# Varying a minibinder against a DUF2383 domain-containing protein

The target, a DUF2383 domain-containing protein: MTYTNAEAREQLLEDLASATDQIAQSLACLAEAYEQLDEHTADQLEQSLFAPVQHAYGRARRAYTEFASRYGLPARSFESPSPGPESQDARALIERAGDAAGEADQAIGDLQDSMLPVEVGDPELRAGLSEVRALISEVPARARSLIRTVGR

The starting binder, 66 residues long: MSEEELLAFLRVVARTPGLAWTSAYLLYRRLVAAEGPGEEEKAYSWREFVFRLEDVALEVLVEEND

The predicted pose of the binder on its target:
Amino acid sequence: MTYTNAEAREQLLEDLASATDQIAQSLACLAEAYEQLDEHTADQLEQSLFAPVQHAYGRARRAYTEFASRYGLPARSFESPSPGPESQDARALIERAGDAAGEADQAIGDLQDSMLPVEVGDPELRAGLSEVRALISEVPARARSLIRTVGR
Amino acid sequence: MSEEELLAFLRVVARTPGLAWTSAYLLYRRLVAAEGPGEEEKAYSWREFVFRLEDVALEVLVEEND
Repeated sequence: MTYTNAEAREQLLEDLASATDQIAQSLACLAEAYEQLDEHTADQLEQSLFAPVQHAYGRARRAYTEFASRYGLPARSFESPSPGPESQDARALIERAGDAAGEADQAIGDLQDSMLPVEVGDPELRAGLSEVRALISEVPARARSLIRTVGR
Repeated sequence: MSEEELLAFLRVVARTPGLAWTSAYLLYRRLVAAEGPGEEEKAYSWREFVFRLEDVALEVLVEEND
């Protein structure tokens, strides 16, 4: 059974949207953690985690929207996710943010691999995915590092 | 702050290079508080502000690239 290029592009777009949702989840968790931290730790979180995830979210949405537009594919909107139970402390939120960013990074890597043997992606999408990964690739490690400061 | 005023504020933030979004949020909260007692309690939370600003930032980006 052979997929059409249109069917393959729709699946690629859905996979990108799912990875983008994980980046949004990471951002939502970081926003909530920021509210719970002292000023010094919150500044560290903002610089090392929040800013790169924020930029990655915007870039991923742009890549999604532009790809859908280039190929006339249906696109969905992205909704603000809940960071989880309100009772979670900052350490738990930072951990979840790192996990979500790591899942997004892995999913985008898998998506990049799927485009190598199939001519359904394009150079602009490939560039966008690389930019997103450059922004989030270190977030899991940075989250673990910051957690050691907060958890103590 | 009206929806129209908020949108105008967010568009300025989105087009301001180097402005940290945490700084923009603090300014937003001060502007809302200056409108009168109890107005700050109606303001967007930081999370709501961030995701609304993400939407505005994408709109601004599309406008500047088209």

The site is mostly helical. Target Tyr34 and Phe50 form an aromatic patch bordered by Glu35 and Glu46. Target Ala24, Leu27, Ala28 and Tyr57 offer a largely nonpolar surface beside a loop, while Arg61 and Arg62 add positive charge. The binder lays its third helix across these features, with further contacts from Trp21 and Thr22 of its second helix.

All structures and outcomes here are computed predictions, not measurements. Each trial alters the current lead, the best design so far, and is ranked against it.

## Trial 1: F51I and E54Y

Together, F51I and E54Y rank far lower than the start. Binder Phe51 normally covers the nonpolar surface and reaches target Ser80 and Pro81, while binder Glu54 rests against target Tyr57. The variant has no reliable docked position. Losing the broad ring or adding a bulky tyrosine could be responsible.

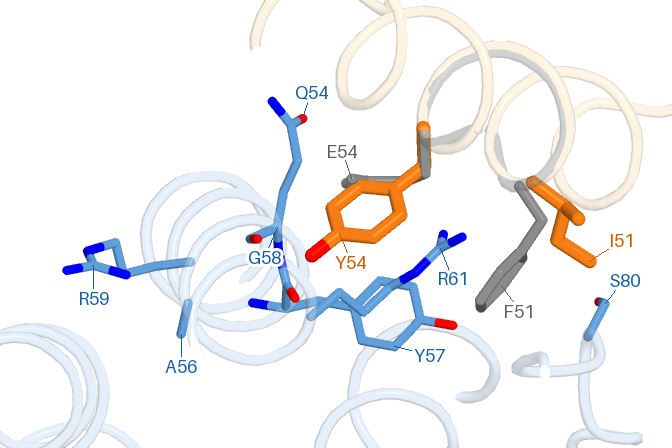
F51I and E54Y overlaid on the earlier pose near target Gln54, Tyr57 and Arg61, with old side chains gray, new ones orange and target residues blue. Here and below, any dashes link polar atoms that lie close in one sampled model; the text counts only contacts that most of the models share.

## Trial 2: W21A

W21A ranks far higher and becomes the current lead. The binder's tryptophan lay against target Gln54, whereas alanine only grazes it and target Phe50. Hydrogen bonds appear from binder Glu54 to target Gln54 and from binder Asn65 to target Glu66, suggesting that the large ring obstructed a better fit.

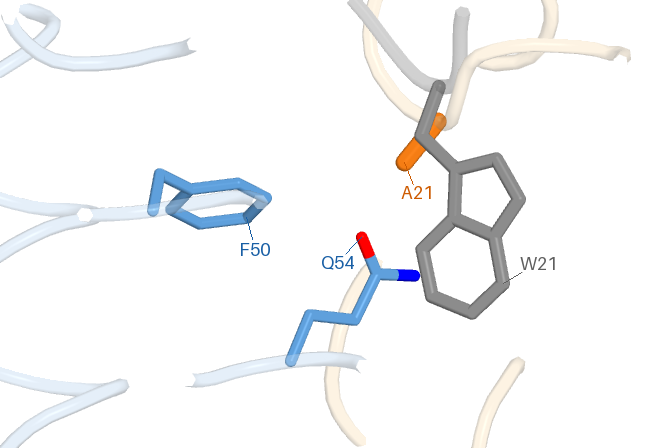
W21A beside target Phe50 and Gln54.

## Trial 3: F51H and E54A

With F51H and E54A, the design ranks far lower and cannot be placed with confidence. Histidine is smaller and more polar than binder Phe51, and alanine cannot keep the hydrogen bond to target Gln54. Either change may matter.

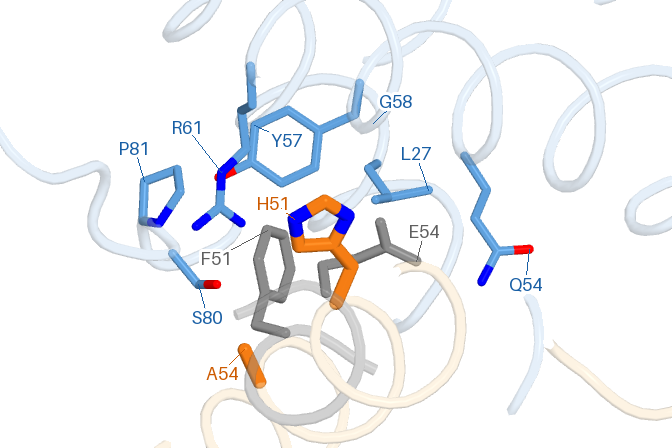
F51H and E54A near target Leu27, Gln54 and Tyr57.

## Trial 4: D55Q and L58Q

The pair D55Q and L58Q ranks far lower. In the current lead, binder Asp55 forms a salt bridge with target Arg61, and binder Leu58 lies against the same arginine. The glutamines remove both a charge and a nonpolar surface, and the variant's placement is uncertain.

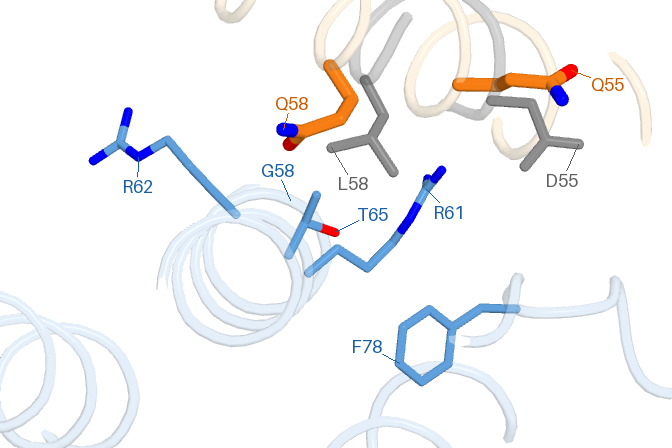
D55Q and L58Q near target Gly58, Arg61 and Arg62.

## Trial 5: R47Y and L58F

R47Y with L58F also ranks far lower. Binder Tyr47 hydrogen-bonds to the backbone of target Pro81 but gives up the arginine's salt bridge to target Glu32. Binder Phe58 reaches target Thr65 as well as Arg61, while binder Phe51 loses target Ala24. The added contacts apparently do not repay the losses.

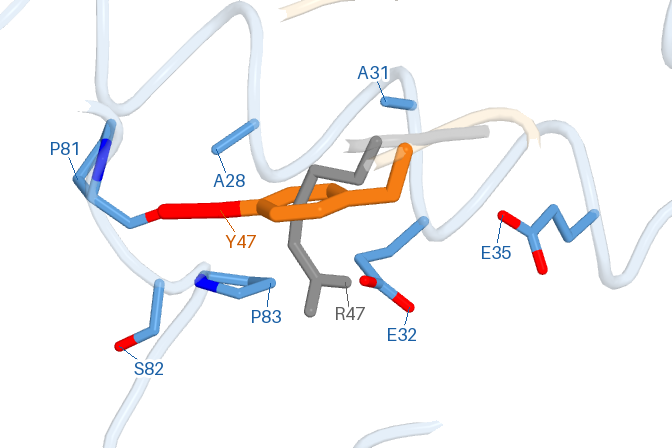
R47Y among target Ala28, Glu32, Pro81 and Pro83.

## Trial 6: D55W

On its own, D55W ranks far lower, and no dependable complex emerges. Tryptophan is bulky and uncharged, so it cannot reproduce the salt bridge from binder Asp55 to target Arg61. That pairing may help anchor the third helix.

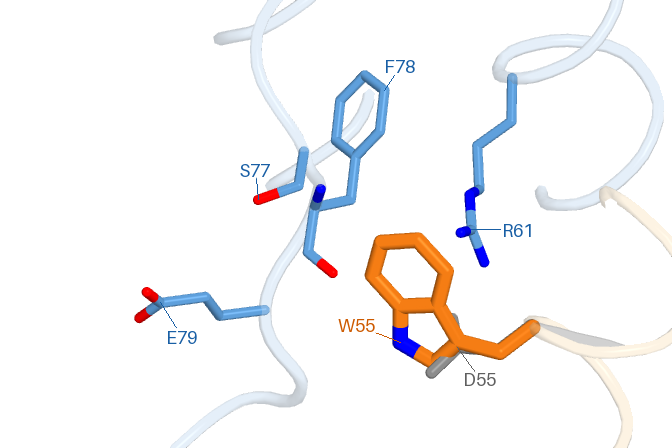
D55W overlaid on the earlier pose near target Arg61 and Phe78.

## Trial 7: L53F and V62I

L53F and V62I leave the ranking about the same and are not kept. Before and after, binder position 53 only brushes target Gln54, and position 62 target Thr65. Elsewhere, binder Leu58 gains target Arg62, while binder Asn65 loses its hydrogen bond.

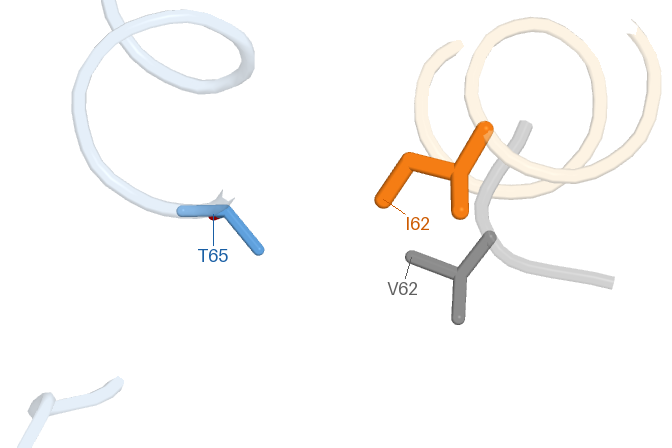
V62I beside target Thr65.

## Trial 8: W46F and N65R

The design carrying W46F and N65R ranks far higher and becomes the current lead. Binder Phe46 keeps the tryptophan's packing against target Ala31, Tyr34, Glu35 and Phe50, without its hydrogen bond to the Ala31 backbone. Binder Arg65 merely skims target Glu66, where asparagine made a hydrogen bond. Binder Ala21 settles onto target Phe50, and binder Leu58 eases off target Arg61. The smaller ring may fit better, but this trial cannot separate the changes.

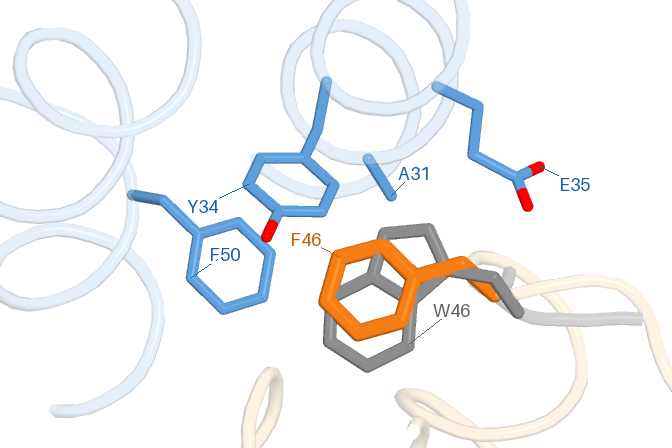
W46F among target Ala31, Tyr34, Glu35 and Phe50.

## Trial 9: A21L and F51M

Combining A21L and F51M ranks far lower and leaves the binder's position unresolved. Leucine may crowd target Phe50, which alanine already touches. Flexible methionine may also be a poor substitute for the flat ring against target Leu27 and Tyr57.

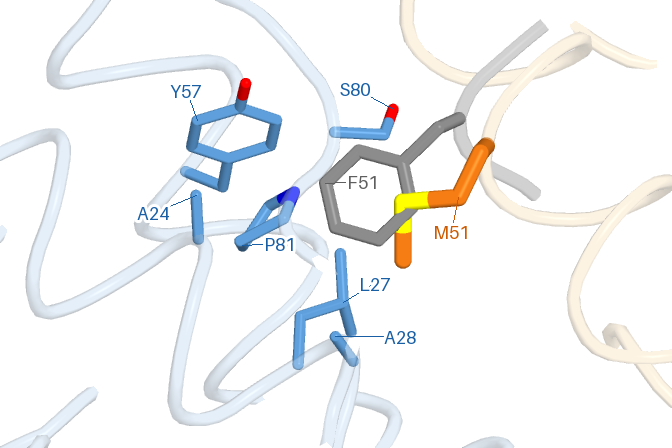
F51M near target Ala24, Leu27, Ala28 and Tyr57.

## Trial 10: T22L

T22L ranks lower. Binder Thr22 touches target Tyr34 and Glu46, but leucine retains only Tyr34. A small polar side chain plausibly suits this boundary between a ring and a charge.

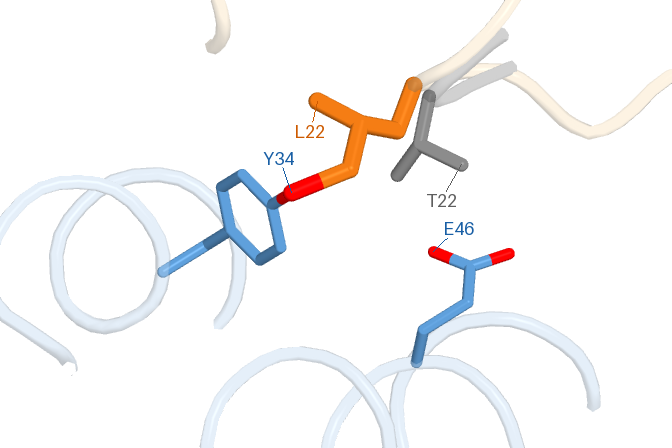
T22L beside target Tyr34 and Glu46.

## Trial 11: T22I and Y25H

A lower rank follows T22I and Y25H. Binder His25 meets target Tyr34 and hydrogen-bonds to target Glu35, which the tyrosine hardly reached. However, binder Ile22 holds no lasting contact, and binder Ala21 leaves target Phe50. Given trial 10, losing threonine is a likely cost.

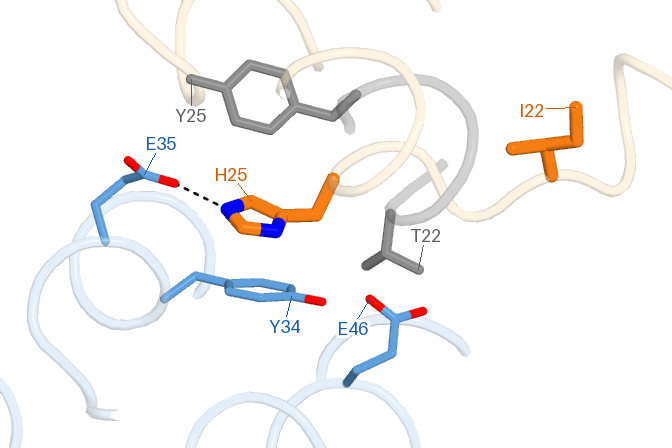
T22I and Y25H near target Tyr34, Glu35 and Glu46, with the old binder overlaid on the new pose.

## Trial 12: E54N

The single change E54N ranks lower. Binder Asn54 still lies against target Tyr57, but the hydrogen bond to target Gln54 disappears. Glutamate's extra reach, its charge or both seem useful here.

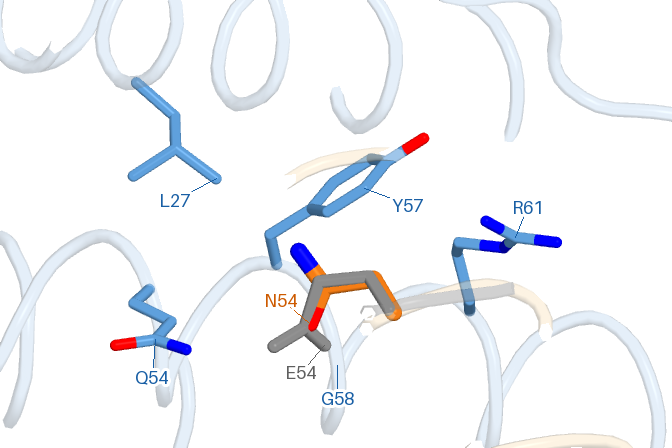
E54N near target Gln54 and Tyr57.

## Trial 13: F46K and E54L

F46K plus E54L ranks far lower. Binder Lys46 keeps the ring's neighbours and adds a salt bridge to target Glu46 and a backbone hydrogen bond to target Glu35. Binder Leu54 touches target Gln54 and Tyr57, but its side chain cannot hydrogen-bond. Among other shifts, binder Val50 loses target Leu27 and binder Ala21 loses target Phe50. New polar contacts do not guarantee a better rank.

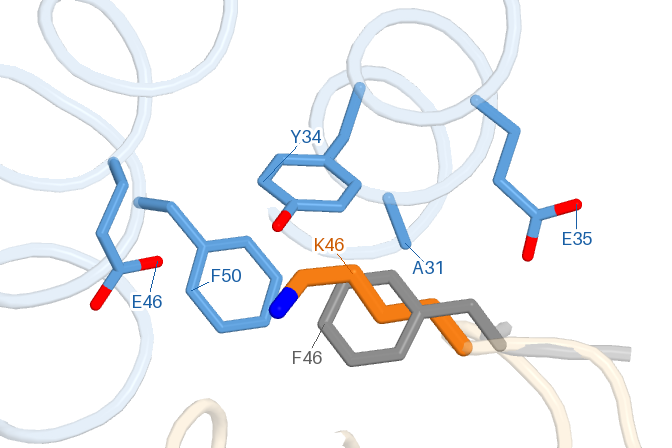
F46K near target Tyr34, Glu35, Glu46 and Phe50.

## Trial 14: V12E and F46M

V12E and F46M rank about level with the current lead, which stays. Binder position 12, in the first helix, has no stable target contact either way. Binder Met46 covers the same patch as phenylalanine, and both its backbone and binder Tyr25 hydrogen-bond to target Glu35. Lost packing at binder Ala21 and Arg47 may offset these gains.

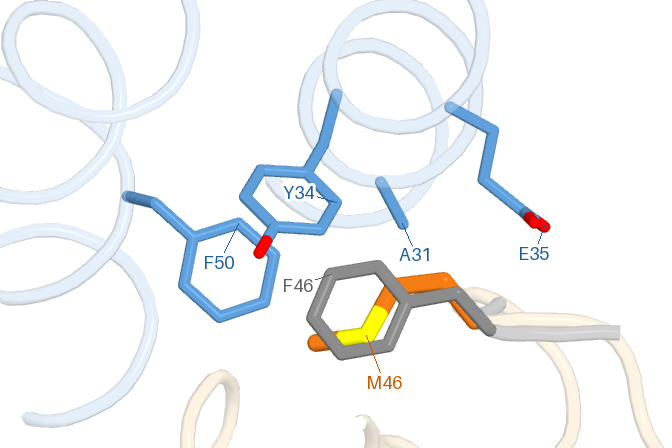
F46M among target Ala31, Tyr34, Glu35 and Phe50.

## Trial 15: S2T and F46M

The rank is essentially unchanged by S2T and F46M, and neither is kept. Binder position 2 lies in a loop outside the interface, and Met46 repeats its previous contacts. The target's aromatic patch seems to accept a flexible nonpolar chain as well as a ring.

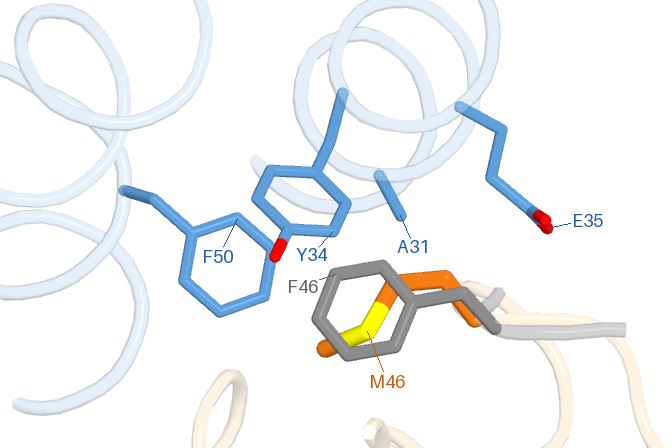
F46M in this variant, beside target Tyr34, Glu35 and Phe50.

## Trial 16: V12E

Alone, V12E ranks far lower. Neither side chain steadily touches the target, yet contacts shift: binder Ala21 loses target Phe50, binder Tyr25 replaces Thr22 against target Tyr34, and binder Leu58 regains target Arg61. The contacts do not explain why the same change is tolerated alongside F46M.

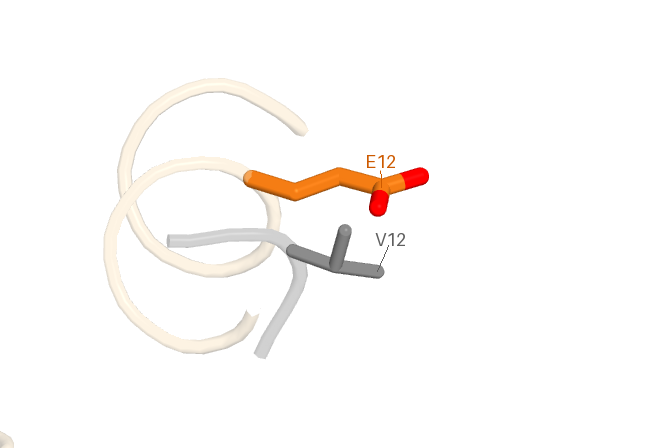
V12E, with no target residue close enough to draw.

## Trial 17: R52K and R65N

R52K and R65N make no clear difference to the rank and are set aside. Binder position 52 stays off the target, and position 65 only grazes target Glu66 with either residue. Since asparagine returns without evident cost, W46F probably accounts for the gain in trial 8.

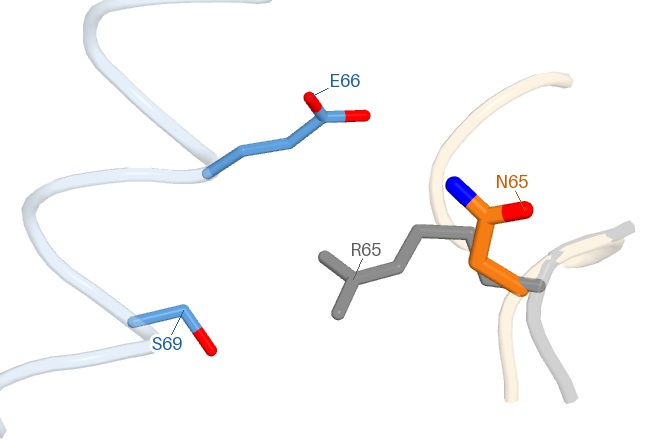
R65N near target Glu66 and Ser69.

## Trial 18: L58Q

L58Q roughly ties with the current lead and is not carried forward. Binder Leu58 has only glancing contact here, whereas glutamine lies against target Arg61 and hydrogen-bonds to the backbone of target Gly58. This tolerance points to D55Q as the problem in trial 4, although the lead then was different.

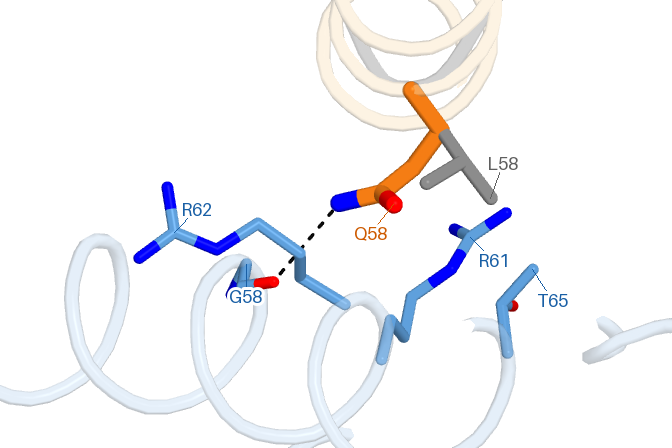
L58Q near target Gly58, Arg61 and Thr65.

## Trial 19: Y44L and L61W

With Y44L and L61W, the design ranks higher, and both are kept. Binder Leu61 touched only target Arg62, while tryptophan extends across Thr65 and Glu66 too. Binder Leu58 also closes onto target Arg61 and Arg62. Binder loop position 44 makes no lasting contact, so the broad ring is the likelier cause, though it is not tested alone.

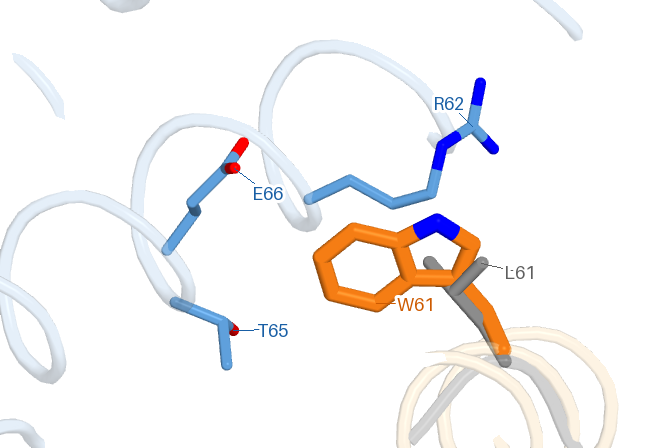
L61W against target Arg62, Thr65 and Glu66.

## The design with W21A, Y44L, W46F, L61W and N65R

The best design overall ranks far higher than the start and has a confidently predicted interface.

Its sequence: MSEEELLAFLRVVARTPGLAATSAYLLYRRLVAAEGPGEEEKALSFREFVFRLEDVALEVWVEERD

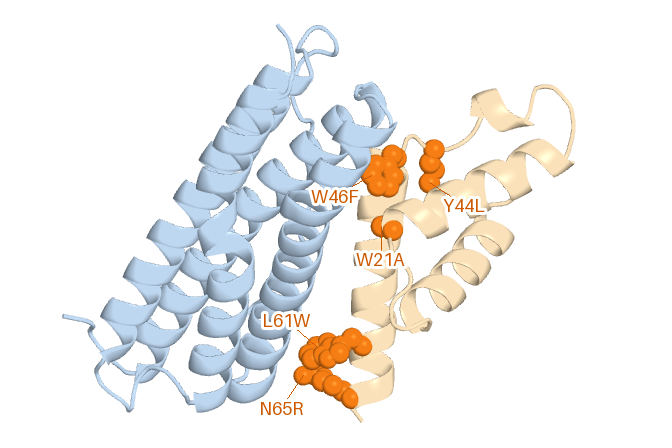
The whole final complex, with the target pale blue, the binder pale orange and side chains that differ from the start as orange spheres.

## What this target wants from a binder

The predictions favor a helix with a nonpolar centre and well-placed charges. Binder Phe51 and Val50 cover the surface around target Leu27, and phenylalanine or methionine at binder position 46 suits target Tyr34 and Phe50. Binder Glu54 supplies a hydrogen bond to target Gln54, and binder Asp55 a salt bridge to target Arg61. Binder Arg47 lies along target Ala28 and Ala31.

At the edges of the binder's interface, they favor small residues, Ala21 and Thr22, and probably a broad aromatic at position 61. Positions 53, 58, 62 and 65 tolerate some variation.

The predictions argue against bulk at binder position 21, larger nonpolar residues at 22 and loss of either acid at 54 and 55. Every variant replacing binder Phe51 ranks far lower, though each carries a second change. Even away from the interface, a charge in place of binder Val12 is a risk.